The target was a type II toxin-antitoxin system HicA family toxin from Nitrososphaerota.

Target sequence: MSLYNHDWRKVIKILKKFGFDVTRQRGSHLILKKDGKIISVPRHSPIAMPTLRSILIQAGISENDFVKFL

Starting antibody Fv, numbered sequentially along each chain: VH: QVQLQQPGTELVNPGASLKMSCKTSGYTFTEFDIHWVKQTPGQGLEWIGAIDPEDGETSYSQKFKGKATLTTDTSSSTAYMQLSSLTSEDSAVYYCARLEEGYFDYWGQGTSVTVSS VL: QIVLTQSPSSLAVSVGEKVTLSCKSSQSLYFDDLNRNDLAWYQQKSGRSPKLLLHWASTRASGVPDRFTGSGSGTDFTLTISSVKAEDLAVYYCQQDDDQPLTFGGGTKLEIK

The two are predicted to dock like this:
């Protein structure tokens, strides 16, 4: 499974499984929070692979762990 | 006193490109997305696309991919839209608007573009 | 893409009458995570830019008179003007932000007899 071009709803669903909650929206992005970590996820599809990688780095989630839920 | 200022009128030749501005004031430019909306005279509103001034991220309606290009200049708090290969179908009023949480709270006054035949 | 269907396309009423405008969405606009409906209403007077009236279906924007109220959830939304004034002559649009591309309804033209 690759990180290539995923739906934002799918990405949010997976991030919630890692303990993130949607707290607000800023512009076209959703703001998610977990234990002091704050990440921004585009509320539009597709989420490009470089953007998803950046999100995962900021979230502290490995690509291997993330792709298990795709 | 949030303001989005657009030039009023542009008359352009078919086949040309046009870059129009949306100069913002009264708020921190990088905190809000700028969206662009097309309105044909007497018709409804069409979403063109959006740009996040913080990182330059863009998104476009499929209809306007290849037609519109969105950019920003943070030093002047200005968003731009370039329309390429203009035809009479591009004659319209074009608005820039600031997106809050899912709604456009402030709009520019619109740029009326006429592509001469 | 999400289609918003507004009805009626136009209507004419007398000052003081109650007006109800409909906006129906091809899919639900309710966003669970933030507990809101991602629908906004705009007023556009001839020759002017749109002006925000309501957001999240029913929240009135600053400076908008109490006679404008919004209701509905999911797919069916209503803008109500409780007592129309002459200055309410305009086209009214609904808009969704549940998913891109953002889309607008076709508009309802309100005329004053």
């Amino acid at each position: 499974m690759s990180l290539y071009n995923h739906d934002w709803r799918k990405v949010i669903k997976i991030l919630k499984k890692f303990g993130f909650d949607v707290t607000r929206q800023r512009g076209s992005h959703l703001i998610l929070k977990k234990d002091g970590k704050i990440i921004s996820v585009p509320r539009h599809s597709p989420i490009a692979m470089p953007t998803l990688r950046s999100i995962l780095i900021q979230a502290g989630i490995s690509e291997n762990d993330f792709v298990k839920f795709l | 006193q949030v303001q989005l200022q657009q030039p009023g009128t542009e008359l352009v030749n078919p086949g040309a490109s046009l870059k129009m501005s949306c100069k913002t004031s009264g708020y921190t430019f990088t905190e809000f997305d700028i969206h662009w909306v097309k309105q044909t005279p007497g018709q409804g509103l069409e979403w063109i696309g959006a740009i996040d001034p913080e990182d330059g991220e863009t998104s476009y309606s499929q209809k306007f991919k290849g037609k519109a290009t969105l950019t920003t200049d943070t030093s002047s708090s200005t968003a731009y839209m370039q329309l390429s290969s203009l035809t009479s179908e591009d004659s319209a009023v074009y608005y820039c608007a600031r997106l809050e949480e899912g709604y456009f709270d402030y709009w520019g006054q619109g740029t009326s573009v006429t592509v001469s035949s | 893409q999400i289609v918003l269907t507004q009805s009626p396309s136009s209507l004419a009423v007398s000052v003081g009458e109650k007006v109800t405008l409909s906006c129906k969405s091809s899919q639900s606009l309710y966003f669970d995570d933030l507990n809101r409906n991602d629908l906004a209403w705009y007023q556009q007077k001839s020759g002017r830019s749109p002006k925000l009236l309501l957001h999240w279906a029913s929240t009135r924007a600053s400076g908008v008179p109490d006679r404008f109220t919004g209701s509905g959830s999911g797919t069916d939304f209503t803008l109500t003007i409780s007592s129309v004034k002459a200055e309410d002559l305009a086209v009214y649009y609904c808009q969704q932000d549940d998913d891109q591309p953002l889309t607008f309804g076709g508009g309802t033209k309100l005329e004053i007899k």

All structures and binding outcomes here were computed predictions, and none was measured experimentally.

Step 1 combined heavy D52H, heavy E100T, light Q27W and light L34Y. Light L34, in CDR-L1, had rested against target V22 and R24, while heavy D52, heavy E100 and light Q27 only grazed target H29, G27 and R9, respectively. With these swaps, the binder was predicted to bind much less avidly, and the start remained the parent sequence. The variant could not be placed reliably on the target. Tyrosine may have been too bulky for the leucine's site, but any of the swaps could have been responsible.

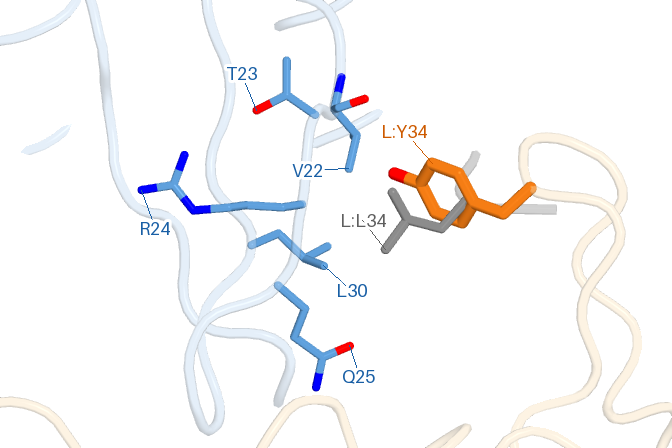
Light L34Y near target V22, R24 and L30, with the variant laid onto the earlier pose, the old side chain gray, the new one orange and target residues blue. Dashes in these pictures mark polar contacts in a single prediction; some don't hold up in repeat predictions, and the text doesn't count them.

Step 2 made light L34D and R36S in CDR-L1. L34 had covered target V22 and R24, and R36 had hydrogen-bonded to target Q25, close to the like charge of target R43. Binding-wise, the variant was severely impaired in the prediction and was dropped. No dependable pose emerged. Putting a charge against valine and shortening a hydrogen-bond donor plausibly cost more than any relief of repulsion returned.

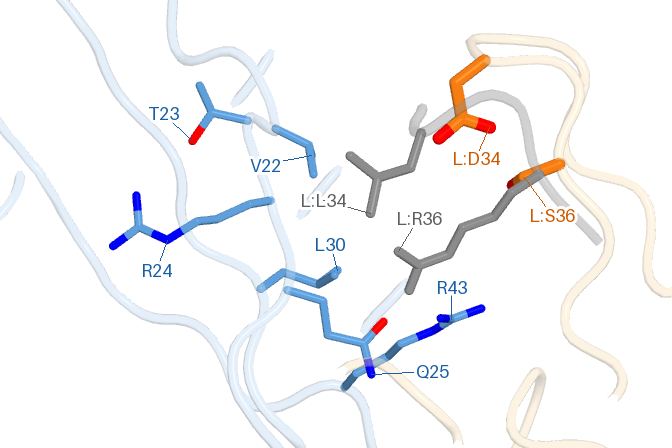
Light L34D and R36S around target V22, R24, Q25 and R43, with the variant laid onto the earlier pose.

Step 3 made light D98G and D99R in CDR-L3. D98 had formed salt bridges with target R9 and R43, and D99 had paired with target R9 and hydrogen-bonded to target W8. As a result of the swaps, predicted affinity fell sharply, and the parent sequence stood. G98 merely brushed W8 and R43, while R99 put a positive charge beside R9. These target arginines apparently needed acidic partners.

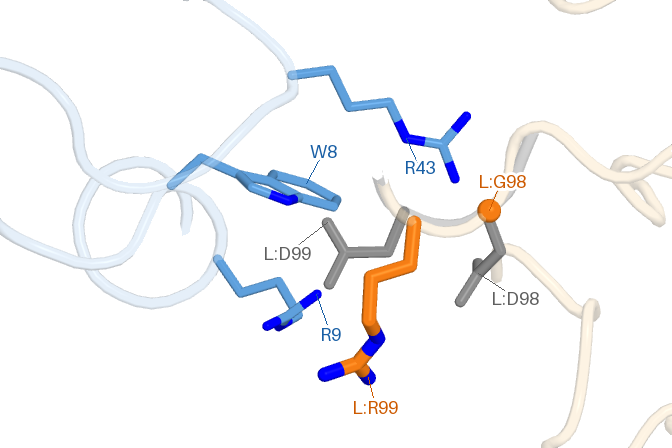
Light D98G and D99R with target W8, R9 and R43.

Step 4 paired heavy E101K with light D98E. Heavy E101, in CDR-H3, had lain against target Q25 and hydrogen-bonded to its backbone, and light D98 had bridged target R9 and R43. After these swaps, computed affinity was far lower, so neither was kept. The binding pose was uncertain. The charge reversal was the likelier cause, since lysine cannot accept a hydrogen bond and would be unwelcome on an arginine-rich surface.

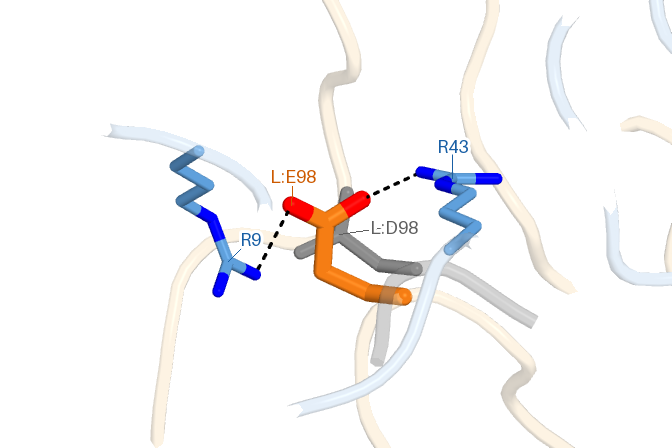
Light D98E with target R9 and R43.

Step 5 made heavy E101N and light D98Y, replacing the same partners of target Q25 and of target R9 and R43. With this pair, the binder was expected to bind less avidly, and the parent sequence was retained. N101 only skimmed Q25 and R26, and Y98 had a backbone hydrogen bond to R43 in place of the salt bridges. Asparagine was probably too short, and tyrosine offered no countercharge.

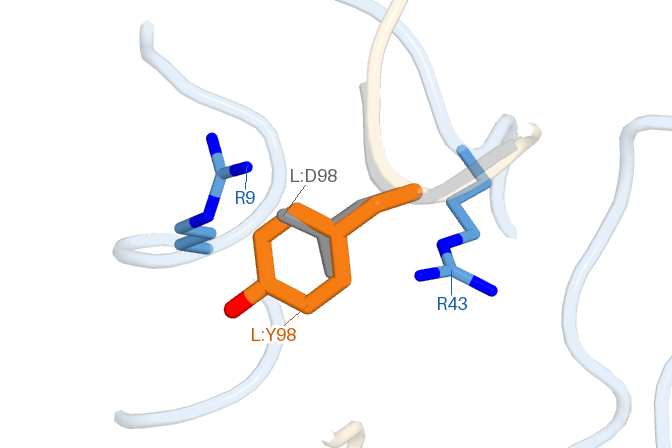
Light D98Y with target R9 and R43.

Step 6 combined heavy D33E and light D98E. Heavy D33, in CDR-H1, had sat against target G27 and hydrogen-bonded to the side chain and backbone of target S28, while light D98 had paired with target R9 and R43. Binding-wise, the variant was predicted to be improved, and it became the parent sequence. The glutamates kept those interactions, E33 also nestled against S28, and light D97 gained a salt bridge to R43. Extra reach with unchanged charge may have helped at either site. The tolerance of E98 here also pointed to heavy E101K as the problem in step 4.

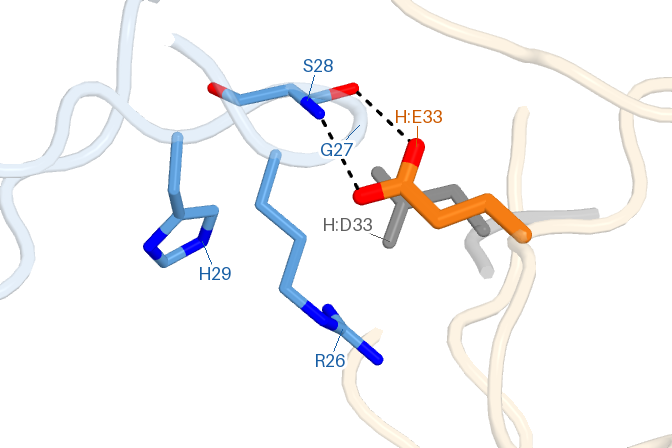
Heavy D33E with target R26, G27, S28 and H29.

Step 7 made light D38E in CDR-L1 and light D97N in CDR-L3. Both aspartates had formed salt bridges with target R43, and D97 had also hydrogen-bonded to target Q25. As a result of the swaps, modelled affinity increased, and both were carried forward. E38 kept its salt bridge and now lay along R43, while N97 kept only the bond to Q25. Hydrogen bonds also appeared from heavy E101 to the Q25 backbone and from light Q100 to target S28. A longer acid may have served R43 well enough to make a neighbouring charge dispensable, though the swaps were not separated.

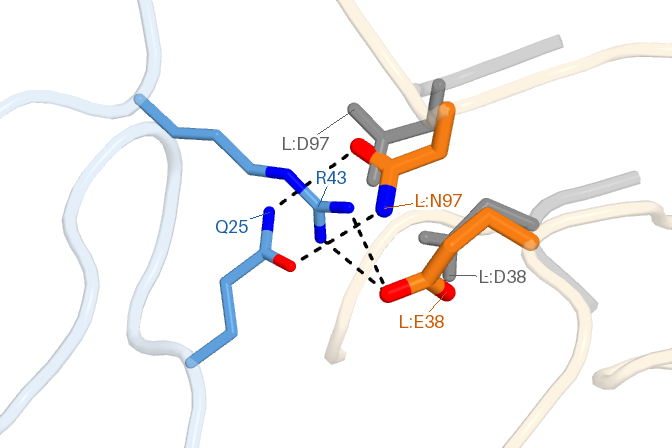
Light D97N and D38E with target Q25 and R43.

Step 8 combined heavy E54K, L99N and E100V with light D32S. Heavy E54, in CDR-H2, had formed a salt bridge with target R26, and heavy L99, in CDR-H3, had leaned on target G27. Heavy E100 and light D32 had no lasting contact. After these swaps, predicted affinity was higher, and all four entered the parent sequence. V100 made a backbone-to-backbone hydrogen bond with G27, N99 only grazed G27, and S32 remained free. K54 put a like charge beside R26, which the contacts could not explain as a benefit. A better-seated CDR-H3 may have outweighed it, but no single swap could be credited.

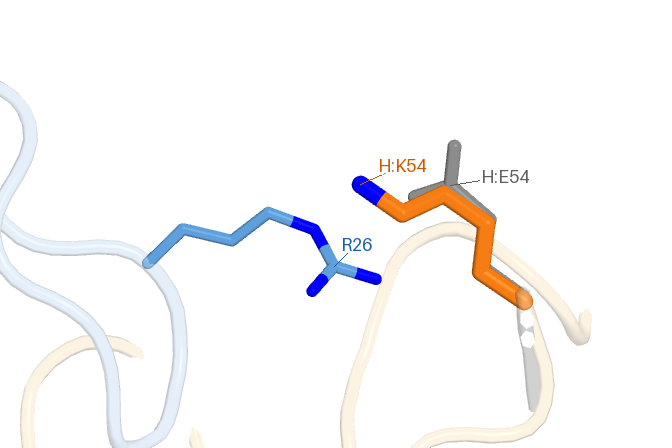
Heavy E54K with target R26.

Step 9 made heavy E101R and light D99G. Heavy E101 had held target Q25 and its backbone, while light D99 had paired with target R9 and both touched and hydrogen-bonded to target W8. With these swaps, the modelled binder bound far less avidly and was set aside. R101 still lay against Q25 but without the hydrogen bond, and G99 hardly reached R9. The backbone bonds from heavy E31 to target R26 and heavy V100 to target G27 also vanished, suggesting that the loss of these acids loosened the wider interface.

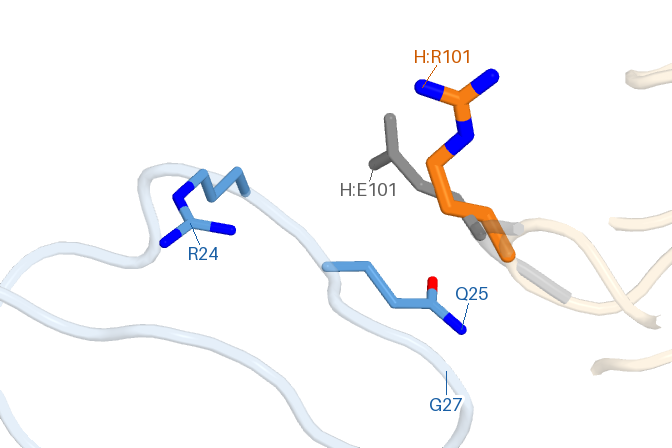
Heavy E101R with target R24, Q25 and G27.

Step 10 paired heavy E101L with light Q100N. Heavy E101 had bonded to the target Q25 backbone, and light Q100, in CDR-L3, had hydrogen-bonded to target S28 and rested on target H44. Binding-wise, the variant was computed to be badly impaired, leaving the parent sequence in place. Its position on the target was unresolved. Leucine had no polar group for Q25, and asparagine may have fallen short of the glutamine's partners.

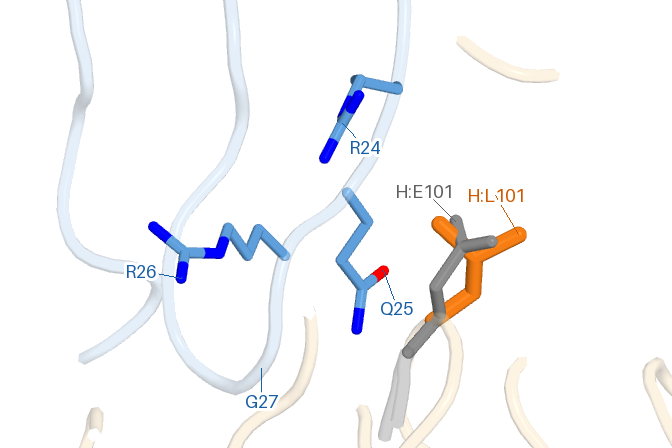
Heavy E101L with target R24, Q25, R26 and G27.

Step 11 made heavy V100N and light L34P. Heavy V100 had shared a backbone hydrogen bond with target G27, and light L34 had stretched across target V22, T23 and R24. As a result of the swaps, expected affinity dropped steeply, and they were discarded. N100 made no persistent contact and P34 reached only V22, although light N97 gained hydrogen bonds to target Q25 and R43. Like the earlier tyrosine and aspartate, proline seemed a poor match for a strand that suited leucine's shape, though it was not tested alone.

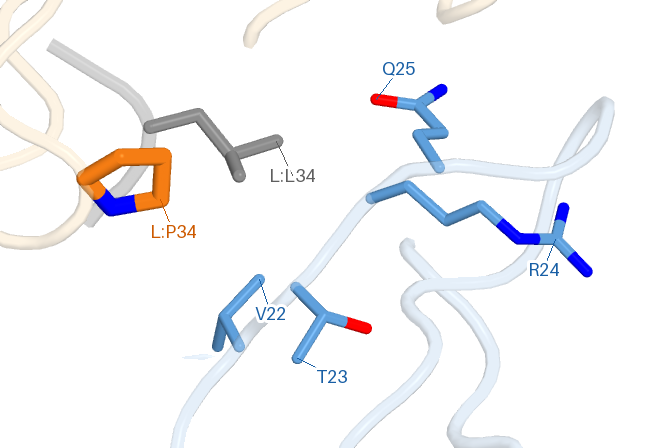
Light L34P with target V22, T23, R24 and Q25.

Step 12 made light E98H and D99S. E98 had formed salt bridges with target R9 and R43 and a backbone hydrogen bond to R43, while D99 had engaged target W8 and R9. After these swaps, predicted affinity was lower, and the parent sequence stayed. H98 retained only the backbone bond, and S99 just brushed R9. Polar but largely uncharged side chains apparently could not replace this acidic pair.

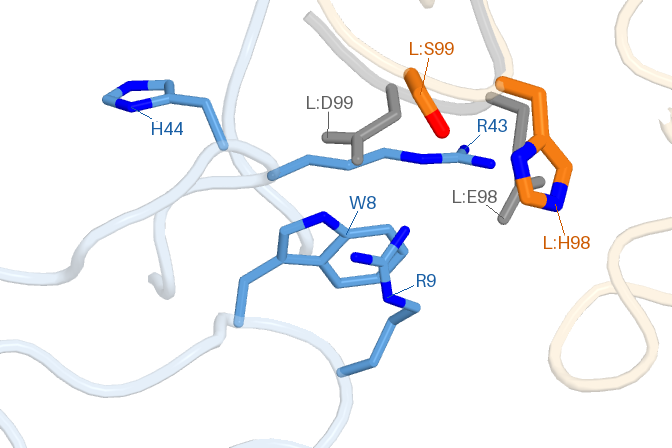
Light E98H and D99S with target W8, R9, R43 and H44.

Step 13 made heavy F32W and H35R in and beside the first heavy-chain loop. F32 had lightly touched target R26, and H35 had lightly touched target S28. With these swaps, the binder was predicted to bind far less avidly, so they were not adopted. W32 had no stable contact. R35 hydrogen-bonded to S28, but light Q100 lost its own bond to that serine. This exchange hardly explained so large a decline, and crowding by the larger side chains was one possibility.

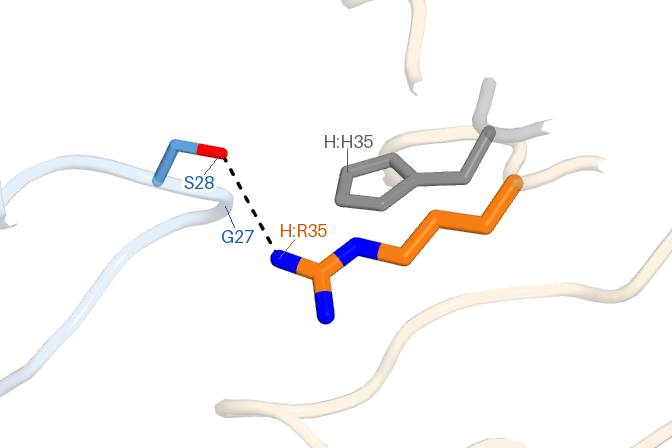
Heavy H35R with target G27 and S28.

Step 14 paired heavy T30V with light F31V. Heavy T30, in CDR-H1, had made a backbone hydrogen bond to target R26, and light F31, in CDR-L1, had settled against target W8, L30 and R43. Binding-wise, the modelled variant was greatly impaired and went no further. V30 kept the backbone bond, but V31 only grazed R43. Light L34 also slipped off target T23 and R24, and heavy E31 lost its bond to R26. The missing aromatic ring was the likely cause, as valine was too small to cover this hydrophobic patch.

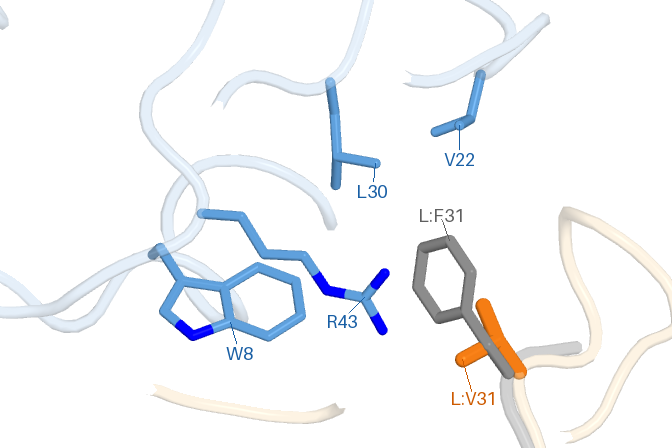
Light F31V with target W8, V22, L30 and R43.

Step 15 made heavy K54R and G102Y. K54 had sat near the like charge of target R26, and G102, in CDR-H3, had only skimmed target Q25 and G27. As a result of the swaps, predicted affinity roughly held, and the parent sequence was kept. R54 lay against R26, still charge to like charge. Y102 pressed against target S28 and R43 and hydrogen-bonded to the R43 backbone. These gains were perhaps cancelled by the loss of the heavy D52 salt bridge to R26 and the hydrogen bonds from heavy E101 to Q25 and light Q100 to S28.

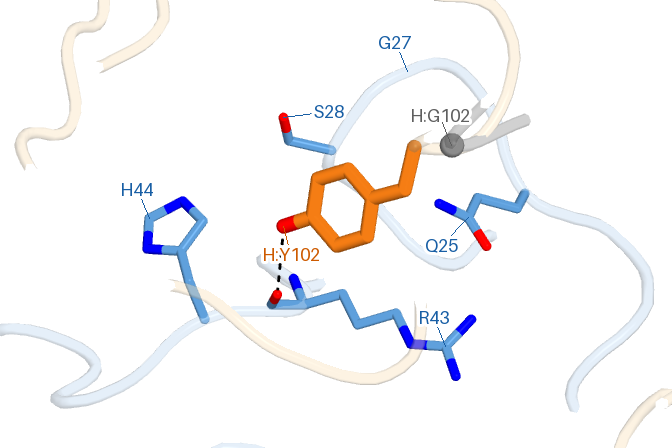
Heavy G102Y with target Q25, G27, S28, R43 and H44.

Step 16 combined heavy N99Y and light D33F. Heavy N99 had scarcely met target G27, while light D33, in CDR-L1, had lain against target K16 and V22 and formed a salt bridge with K16. After these swaps, computed affinity was much lower, and neither was retained. Y99 hydrogen-bonded to target Q25 and covered G27, and F33 spread over target I12, K13, K16 and V22. However, the salt bridge disappeared, along with hydrogen bonds from heavy E31, heavy V100 and light Q100 to the target's R26–S28 stretch. Added hydrophobic surface apparently did not repay those polar losses.

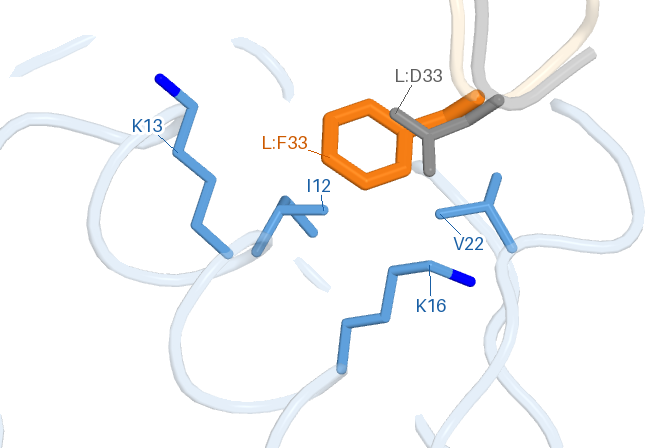
Light D33F with target I12, K13, K16 and V22.

Step 17 combined heavy F32Y, E57H and G102D with light E38L. Heavy E57, in CDR-H2, had hydrogen-bonded to target H29, and light E38 had paired with target R43. Heavy F32 had grazed target R26, and heavy G102 had grazed target Q25 and G27. With these swaps, the binder was expected to bind much less avidly, and the parent sequence stood. The pose shifted, bringing Y32 onto G27 and H57 onto target H44. D102 bonded to Q25 and formed a salt bridge with R43, which L38 hardly touched. Heavy E31 gained a salt bridge to R26, but it and heavy T30 lost their backbone bonds there. The new contacts seemed not to compensate for the altered seating.

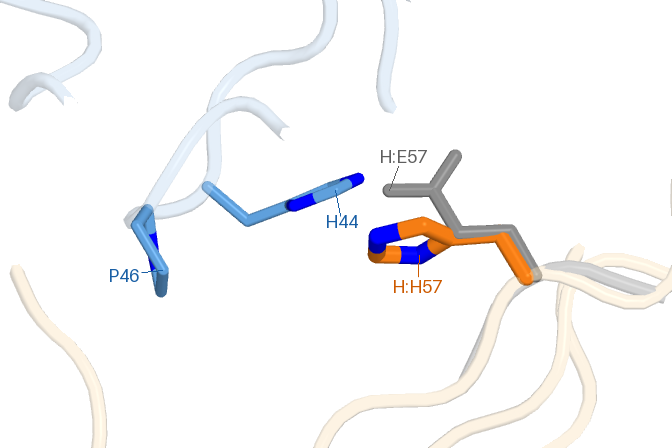
Heavy E57H with target H44 and P46, the old binder laid onto the new pose.

Step 18 made heavy E33V and light E38D. Heavy E33 had rested on target G27 and S28 and hydrogen-bonded to S28, while light E38 had lain along target R43 in a salt bridge. Binding-wise, the variant was strongly impaired in the model and was rejected. V33 touched only G27, D38 kept the salt bridge without the close fit, and light Q100 lost its bond to S28. Leaving that serine without its partners probably mattered most, although the shorter acid may have contributed.

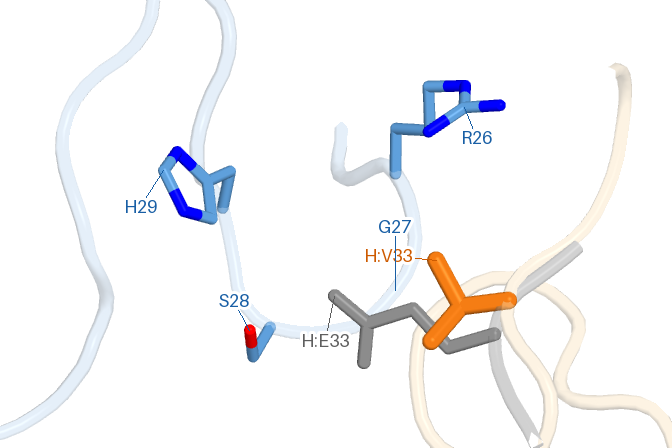
Heavy E33V with target R26, G27, S28 and H29.

The best design was the parent sequence from step 8, carrying heavy D33E, E54K, L99N and E100V and light D32S, D38E, D97N and D98E. It was predicted to bind far better than the start, with a confidently modelled interface.

Final sequence: VH: QVQLQQPGTELVNPGASLKMSCKTSGYTFTEFEIHWVKQTPGQGLEWIGAIDPKDGETSYSQKFKGKATLTTDTSSSTAYMQLSSLTSEDSAVYYCARNVEGYFDYWGQGTSVTVSS VL: QIVLTQSPSSLAVSVGEKVTLSCKSSQSLYFSDLNRNELAWYQQKSGRSPKLLLHWASTRASGVPDRFTGSGSGTDFTLTISSVKAEDLAVYYCQQNEDQPLTFGGGTKLEIK

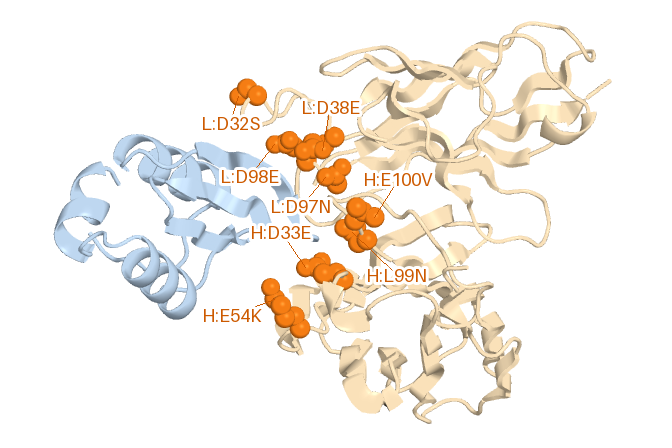
The whole final complex, with the target pale blue, the binder pale orange and side chains that differ from the start as orange spheres.

The predictions favored acidic partners for the target's basic residues: glutamate at light 38 for R43, glutamate at light 98 for R9 and R43, and aspartate at light 99 for R9 and at light 33 for K16. They also favored aromatic light F31 against target W8 and L30, and aliphatic light L34 along target V22–R24. Around target Q25–H29, the preference was for well-placed hydrogen bonds. These came from glutamates at heavy 101, 33 and 57, light R36 and Q100, and the backbone of heavy T30, E31 and V100, with heavy D52 pairing with target R26.

Since swaps always came in groups, each preference remained an inference. The predictions argued against removing or reversing the key acids, shrinking light F31, reshaping light L34, or adding bulk at the cost of bonds to the target's R26–S28 stretch. Not every acid appeared necessary, as those at heavy 54, heavy 100, light 32 and light 97 were all replaced along the way to better predicted binding.